The binder covers a mostly helical face of an XRE family transcriptional regulator from Eubacteriales, a surface rich in charged side chains with a few hydrophobic ones among them. Every structure and binding outcome here is a computed prediction, not a measurement.

Target: MTEEEKRFHEKVAGRLFEMRDAAGMTQEKLAEKAGVQSNSIHRYEVADRKIGLYTAVKVADALNTTVERLIPEEYIHKTEKTDIEREAEDVFHQLSPEEQKMLLRQMKGLLAVPA

Starting antibody Fv: VH: DVQLQESGPSLVKPSQTLSLTCSVTGDSVSLDIWSWIRKFPGNRLEYMGYVSLEGRTFYNPSLKSRISITRDTSKNQYYLDLNSVTTEDTATYYCANFLLGYWGQGTLVTVSA VL: DIVLTQSPATLSVTPGNSVSLSCRASQSSNGLTHWYQQKSHESPRLLIKATSTLMSGIPSRFSGSGSGTDFTLSINSVETEDFGMYFCQQDLDRHVTFGGGTKLEIK

Co-folded model of the target and the binder:
Amino acid sequence: MTEEEKRFHEKVAGRLFEMRDAAGMTQEKLAEKAGVQSNSIHRYEVADRKIGLYTAVKVADALNTTVERLIPEEYIHKTEKTDIEREAEDVFHQLSPEEQKMLLRQMKGLLAVPA
Amino acid sequence: DVQLQESGPSLVKPSQTLSLTCSVTGDSVSLDIWSWIRKFPGNRLEYMGYVSLEGRTFYNPSLKSRISITRDTSKNQYYLDLNSVTTEDTATYYCANFLLGYWGQGTLVTVSA
Amino acid sequence: DIVLTQSPATLSVTPGNSVSLSCRASQSSNGLTHWYQQKSHESPRLLIKATSTLMSGIPSRFSGSGSGTDFTLSINSVETEDFGMYFCQQDLDRHVTFGGGTKLEIK
Repeated sequence: MTEEEKRFHEKVAGRLFEMRDAAGMTQEKLAEKAGVQSNSIHRYEVADRKIGLYTAVKVADALNTTVERLIPEEYIHKTEKTDIEREAEDVFHQLSPEEQKMLLRQMKGLLAVPA
Repeated sequence: DVQLQESGPSLVKPSQTLSLTCSVTGDSVSLDIWSWIRKFPGNRLEYMGYVSLEGRTFYNPSLKSRISITRDTSKNQYYLDLNSVTTEDTATYYCANFLLGYWGQGTLVTVSA
Repeated sequence: DIVLTQSPATLSVTPGNSVSLSCRASQSSNGLTHWYQQKSHESPRLLIKATSTLMSGIPSRFSGSGSGTDFTLSINSVETEDFGMYFCQQDLDRHVTFGGGTKLEIK
């Protein structure tokens, strides 16, 4: 295991601990709710066992959160947006709910018209 | 690699506040959970507490009314404040990460009149 | 709170002999214990995590075992650099506790 991968799992362990503690849930209760063996949460939280994707989904569901919250922030890539995409989002967020509905209908109308 | 280094006074008078700084390099303070531990004369270790990823704290109940752990993510540092010290607080103080795999060198703080 | 009792408090050994250090927990914490070595004027060093996982760079003469409330650190053929303090540690929830330590010294 590389040093980078070791640090990744150590940070996942801290994030798992943080979310479980914030939920007021014991390791045993989380293990039961996520359907894993009783000591698995503890081993994830000390980075002694790598959490697999399927288990991460079940654990996130048990904590009423997303798998993304387990991933250290430096590994989360955001899609790069064009300037017009950013401007469109800014304008959209400034509109009322009724204006947003109206604009969306107009945009959908453009998609229905053949070039 | 992650490195931690304690800094602060080596001598504190009774009833004063002991204040220490841990400087972290090789990792961001905001991306882990960070701990303070002390070792008394006689080689007894005591876990003092931590500051979490989202700034929440946990303190050893024996210290709860006297201890404060804070952080400054812009300086990549976290801090220990221990109020109303007595000679019984004389110890070597360590900063460490949550999993206790990375430790500072330790700093001896003597509480003496 | 979990109370960790380490025995013996002091263990005198001739280099080359093997030893076992005991750590007993007052209640189970899912069966995981961590072990640290601390030599004079040094910071603690994590030797074993999660009862039996040997940390990178730690000599293979060190091993850990145990379950429930009883845990052991074993040193096969003690070397002179092994003398110092040994601590066990457990975490329960967000509360970390250390044992009282075993001093390993030359006989």

Numbering runs sequentially along each chain. Binder residues are marked heavy-chain or light-chain; unmarked residues are the target's. Each variant is made from, and compared with, the incumbent, the best design so far.

## Variant 1

What does light-chain K49T do to binding? This framework lysine hydrogen-bonds to the backbone of Val46 and Ala47 and rests against Asp48.

Prediction: It weakens binding. Threonine only grazes Val46 and Asp48, and is probably too short to reach this loop's backbone.

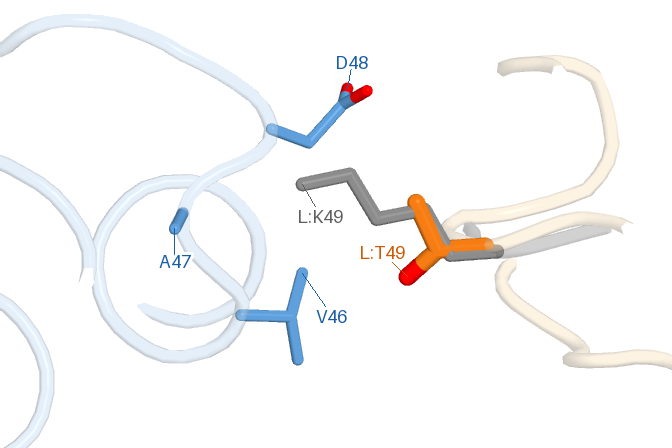
Light-chain K49T beside Val46, Ala47 and Asp48, with the old side chain gray, the new one orange and target residues blue. These views use one predicted model apiece and draw its polar contacts as dashes; the discussion ignores those that don't recur across predictions.

## Variant 2

Heavy-chain L31T+G101N replaces a CDR-H1 leucine that brushes Lys11, Glu73 and Glu74, and a CDR-H3 glycine with no lasting contact. True or false: variant and incumbent bind about equally?

Prediction: False; the variant binds better and becomes the incumbent. Threonine settles against Lys11, and asparagine hydrogen-bonds to Glu10. Polar groups plausibly suit this charged helix, though neither edit can be credited alone.

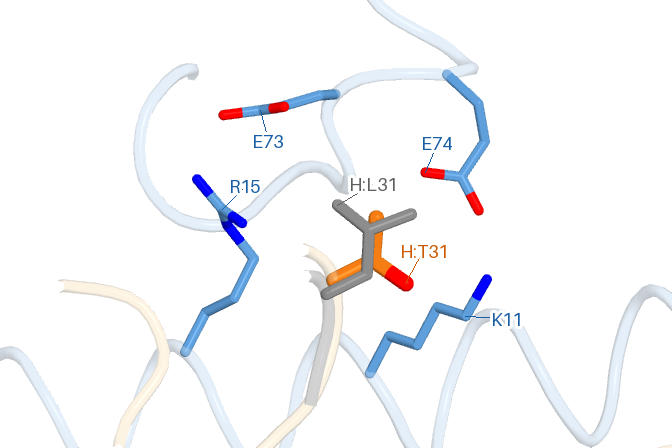
Heavy-chain L31T near Lys11, Arg15, Glu73 and Glu74.

## Variant 3

Light-chain K49N changes the lysine that contacts Val46, Ala47 and Asp48. How does it stack up against the incumbent on binding?

Prediction: Behind it. Asparagine bonds to the Val46 backbone but loses Ala47 and Asp48, suggesting that a short, neutral donor cannot do lysine's whole job.

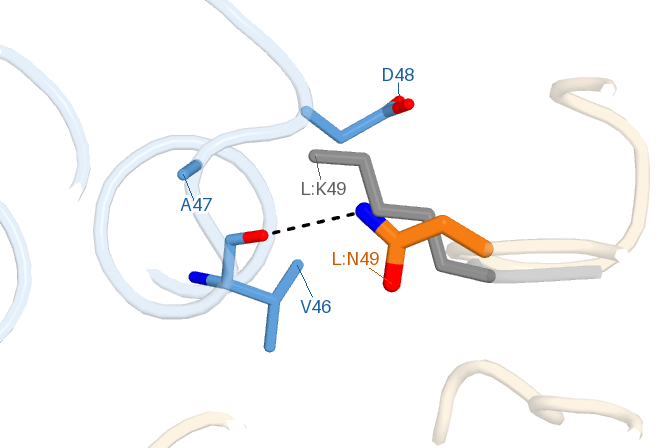
Light-chain K49N beside Val46, Ala47 and Asp48.

## Variant 4

In CDR-L3, light-chain Arg94 lies against Phe17 and Asp21 and forms a salt bridge with the latter. Does R94K reduce the binder's hold?

Prediction: No, the hold is about the same, and the incumbent stays. Lysine keeps the packing and the salt bridge, so either long, positive side chain seems to serve.

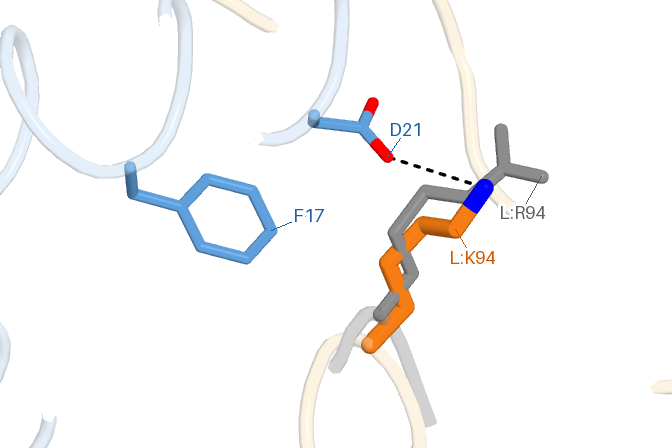
Light-chain R94K with Phe17 and Asp21.

## Variant 5

How would light-chain A50R change engagement with the target? This CDR-L2 alanine sits against Asp48.

Prediction: It weakens engagement. Arginine pairs with Asp48, hydrogen-bonds to His42 and touches Val46, but brings its charge close to Arg43. Light-chain Leu32, His34 and Thr53 each lose contact with a partner, so crowding and repulsion may outweigh the gains.

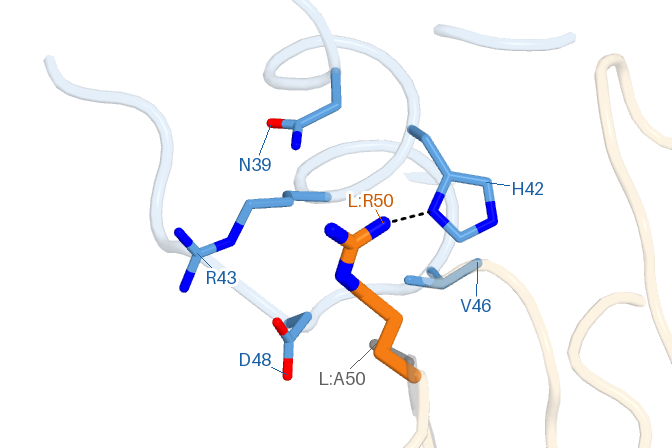
Light-chain A50R among Asn39, His42, Arg43, Val46 and Asp48.

## Variant 6

Heavy-chain Tyr50, in CDR-H2, leans on Phe17, and heavy-chain Asn101 bonds to Glu10. What does Y50A+N101G do to binding?

Prediction: It weakens binding. Neither small replacement keeps a stable contact, and heavy-chain Asp32 and Tyr102 let go of Arg7. Heavy-chain Phe58 now reaches Phe17, apparently without making up the loss.

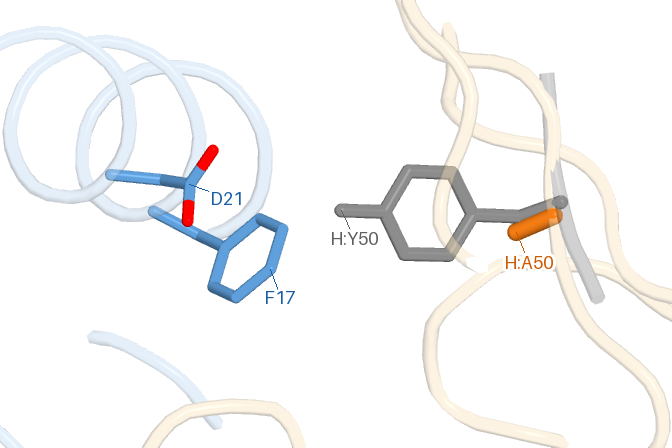
Heavy-chain Y50A near Phe17 and Asp21.

## Variant 7

Light-chain R94Y replaces the arginine that touches Phe17 and pairs with Asp21. True or false: binding stays about equal?

Prediction: False; the variant binds far worse. Tyrosine still touches both residues, but offers Asp21 a neutral hydrogen bond in place of the salt bridge. Since lysine is tolerated, positive charge is probably what matters.

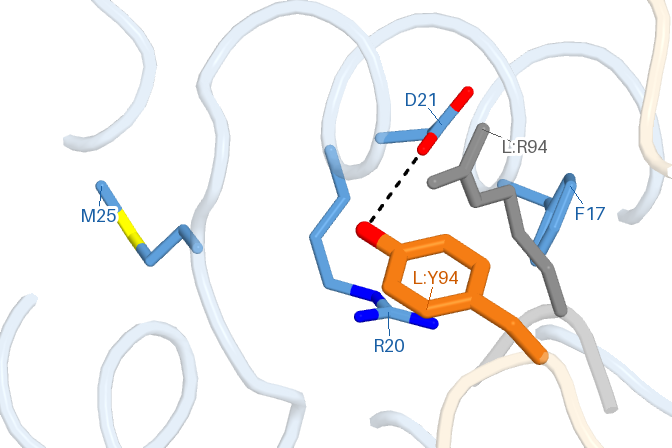
Light-chain R94Y with Phe17, Arg20, Asp21 and Met25.

## Variant 8

Heavy-chain Y50M + light-chain H34F alters the tyrosine on Phe17 and a CDR-L1 histidine on Val46. How does this variant compare with the incumbent?

Prediction: Far behind it. Both replacements keep their partners, while light-chain Arg94 stops packing against Asp21. The contacts do not explain so large a drop.

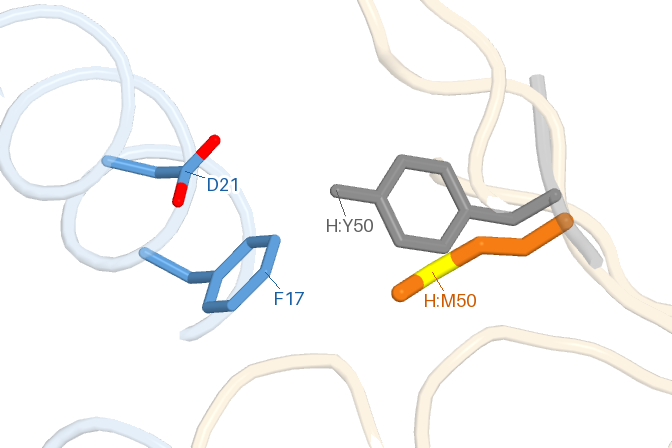
Heavy-chain Y50M near Phe17 and Asp21.

## Variant 9

Heavy-chain Tyr102, in CDR-H3, hydrogen-bonds to Lys6 and lies along Arg7; light-chain Leu32, in CDR-L1, rests on His42 and Arg43. Does heavy-chain Y102W + light-chain L32E loosen the hold?

Prediction: Yes, greatly. Glutamate stays on His42 and gains a salt bridge to Arg43, but tryptophan only skims Arg7 and Glu10. Losing tyrosine's contacts, leucine's nonpolar surface or both could be responsible.

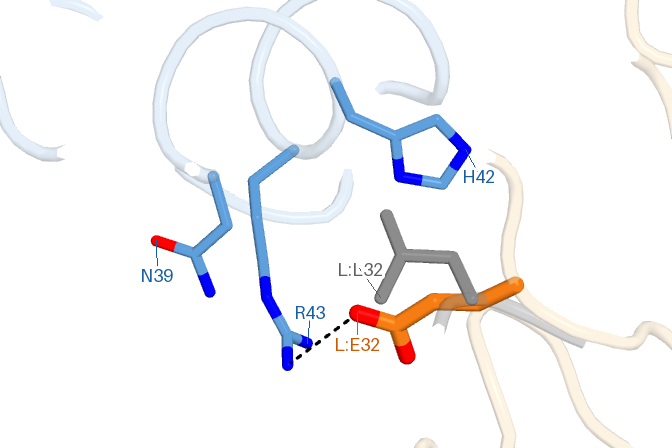
Light-chain L32E with Asn39, His42 and Arg43.

## Variant 10

How would light-chain R94I, replacing the arginine on Phe17 and Asp21, change engagement?

Prediction: It weakens engagement sharply. The modelled placement is too uncertain to read contacts from. Isoleucine has no charge to offer Asp21, which fits the tyrosine and lysine results.

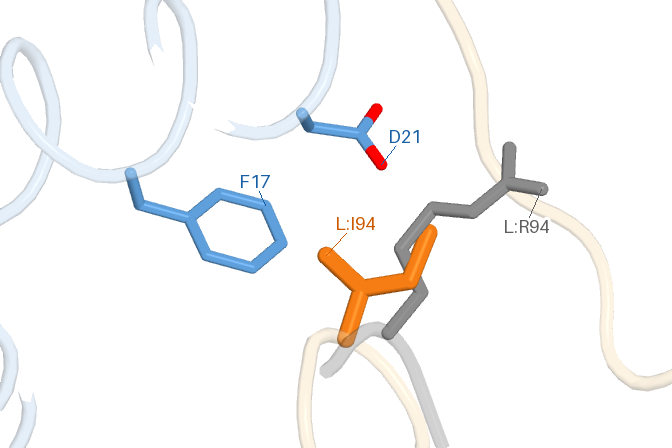
Light-chain R94I near Phe17 and Asp21, with the variant superimposed on the incumbent's pose.

## Variant 11

Heavy-chain Ile33, in CDR-H1, touches Gly14, and heavy-chain Phe98, in CDR-H3, touches Phe17. What does I33H+F98L do to binding?

Prediction: Nothing notable; binding holds steady and the incumbent stays. Histidine spans Gly14, Phe17 and Glu18, while leucine remains on Phe17. Keeping that ring covered may be enough, although opposing effects could be cancelling.

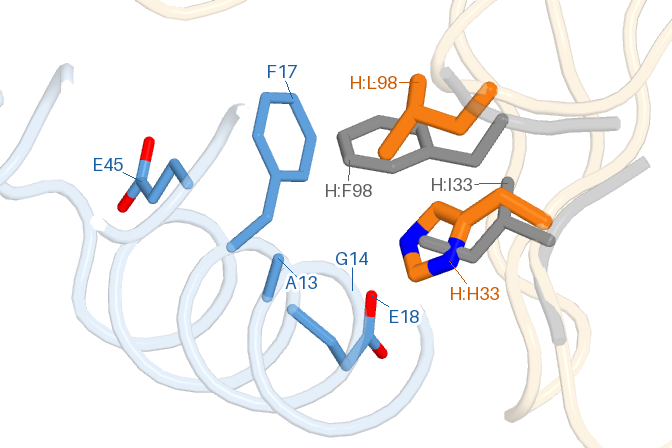
Heavy-chain I33H+F98L with Ala13, Gly14, Phe17, Glu18 and Glu45.

## Variant 12

Heavy-chain Y50F + light-chain K49R changes the tyrosine on Phe17 and the lysine on Val46, Ala47 and Asp48. True or false: variant and incumbent bind about equally?

Prediction: False; the variant binds worse. Phenylalanine stays on Phe17, while arginine retains only the Val46 backbone bond. Lysine's particular fit may matter beyond its charge, but the missing tyrosine hydroxyl could also contribute.

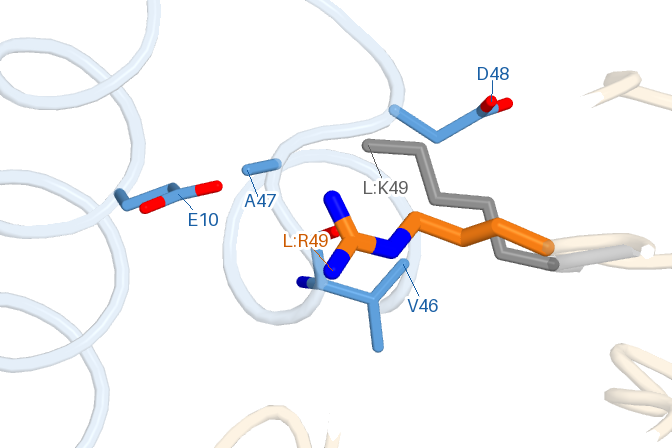
Light-chain K49R with Glu10, Val46, Ala47 and Asp48.

## Variant 13

Light-chain Thr53, in CDR-L2, hydrogen-bonds to Asp48. How does T53V stack up against the incumbent?

Prediction: Behind it. Valine makes only glancing contact with Asp48. It is nearly threonine's shape, so the lost hydroxyl is the likely cause.

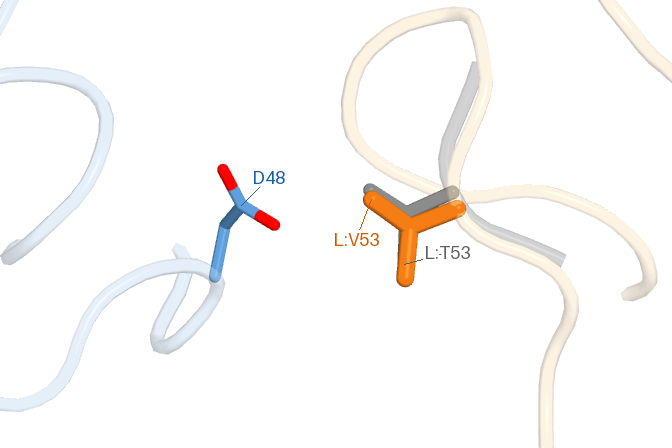
Light-chain T53V beside Asp48.

## Variant 14

Heavy-chain F98V+Y102N replaces the phenylalanine on Phe17 and the tyrosine on Lys6 and Arg7. Does it reduce the hold?

Prediction: Yes, severely. Valine scarcely reaches Phe17, and asparagine finds no consistent partner. Both are probably too short, though their shares of the loss are unknown.

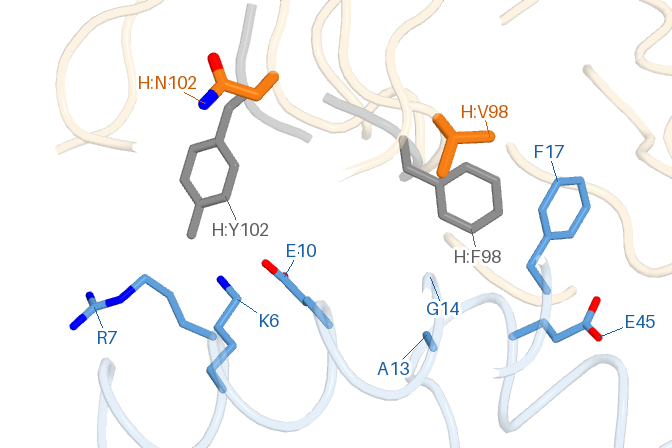
Heavy-chain F98V+Y102N with Lys6, Arg7, Glu10, Ala13, Gly14, Phe17 and Glu45.

## Variant 15

In CDR-H2, heavy-chain Ser52 hydrogen-bonds to Glu18, while heavy-chain Leu53 lies on Arg15 and Glu18 and makes a backbone bond to the latter. How would S52N+L53F change engagement?

Prediction: It strengthens engagement, and the pair is carried forward. Asparagine keeps the Glu18 bond, and phenylalanine covers Arg15 and Glu18. Heavy-chain Thr31 gains contacts with Lys11, Arg15 and Glu74. Heavy-chain Glu54 moves its like charge away from Glu18, although the salt bridge from heavy-chain Arg56 to Glu18 also goes. The gain may reflect a better fit across both loops.

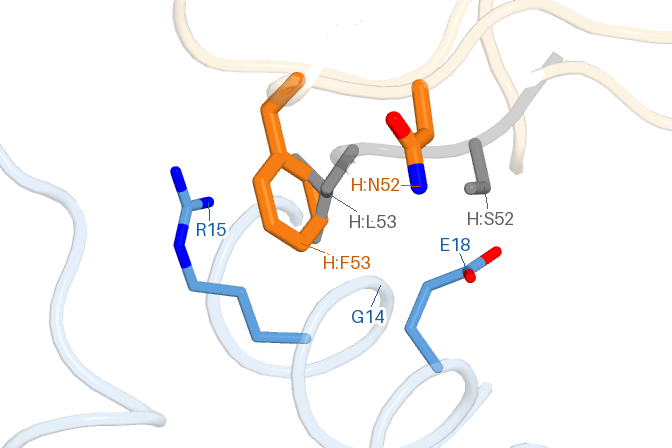
Heavy-chain S52N+L53F with Gly14, Arg15 and Glu18.

## Variant 16

What does light-chain D91Y do to binding? In the incumbent, this CDR-L3 aspartate only brushes His42 and Val46.

Prediction: It strengthens binding, making this the new incumbent. Tyrosine packs against Val46. An aromatic ring likely suits that nonpolar side chain better than a poorly paired carboxylate.

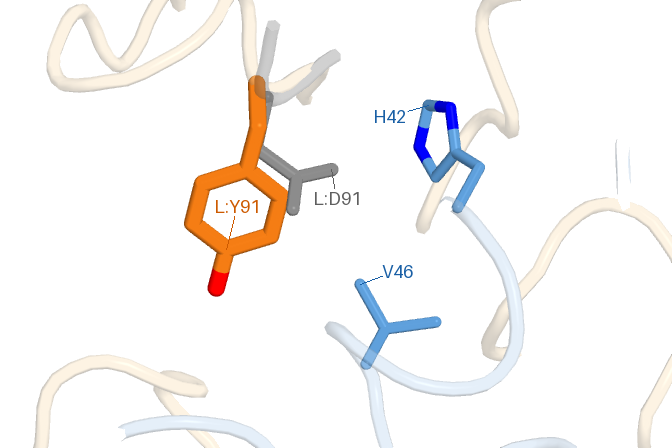
Light-chain D91Y with His42 and Val46.

## Variant 17

Light-chain L32I+R94Y changes the leucine on His42 and Arg43 and the arginine on Phe17 and Asp21. True or false: binding stays about equal?

Prediction: False; the variant binds far worse. Isoleucine touches only His42, and tyrosine only Asp21, without a salt bridge. R94Y alone is very costly in variant 7, so it may account for much of this.

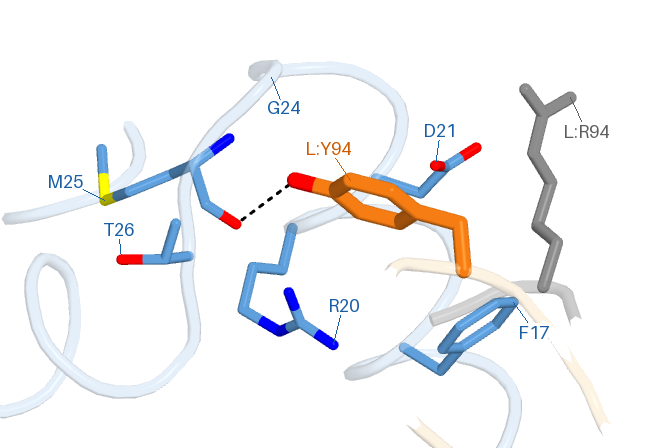
Light-chain R94Y with Phe17, Arg20, Asp21, Gly24, Met25 and Thr26.

## Variant 18

Heavy-chain Asp32, in CDR-H1, forms a salt bridge with Arg7 and touches Lys11. How does D32G compare with the incumbent?

Prediction: Behind it. Glycine maintains no contact, and heavy-chain Asp27 also loses its bridge to Arg7. This basic patch appears to need acidic partners, and glycine may loosen the loop too.

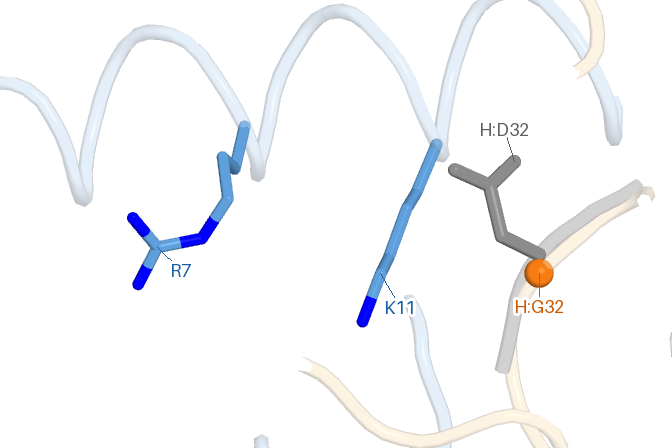
Heavy-chain D32G with Arg7 and Lys11.

## What the target wants

The best design is variant 16, which carries heavy-chain L31T+S52N+L53F+G101N and light-chain D91Y. It is predicted to bind far better than the start, with a confidently modelled interface.

Final design: VH: DVQLQESGPSLVKPSQTLSLTCSVTGDSVSTDIWSWIRKFPGNRLEYMGYVNFEGRTFYNPSLKSRISITRDTSKNQYYLDLNSVTTEDTATYYCANFLLNYWGQGTLVTVSA VL: DIVLTQSPATLSVTPGNSVSLSCRASQSSNGLTHWYQQKSHESPRLLIKATSTLMSGIPSRFSGSGSGTDFTLSINSVETEDFGMYFCQQYLDRHVTFGGGTKLEIK

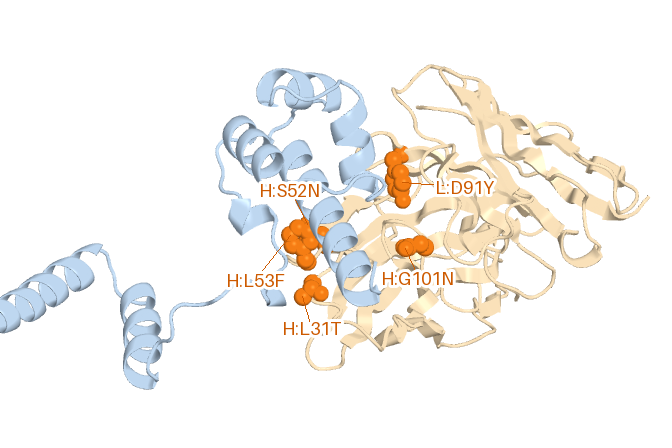
The final complex, with the target pale blue, the binder pale orange and side chains that differ from the start as orange spheres.

The predictions favor complementary charges: arginine or lysine at light-chain 94 for Asp21, and aspartate at heavy-chain 32 for Arg7. Around Asp48, they favor lysine at light-chain 49, a small residue at light-chain 50 and threonine's hydroxyl at light-chain 53. Val46 appears to prefer tyrosine over aspartate at light-chain 91.

Evidence from paired edits is less specific. It favors heavy-chain Thr31 and Asn101 along Lys11 and Glu10, heavy-chain Asn52 and Phe53 over Glu18 and Arg15, and keeping heavy-chain Tyr102 on Lys6 and Arg7. Phe17 seems best covered by heavy-chain Tyr50 and a sizeable hydrophobic residue at heavy-chain 98.

The predictions disfavor removing the charges that face Asp21 and Arg7, shortening side chains that reach the target, and crowding an arginine in beside Arg43, even when it brings a new salt bridge.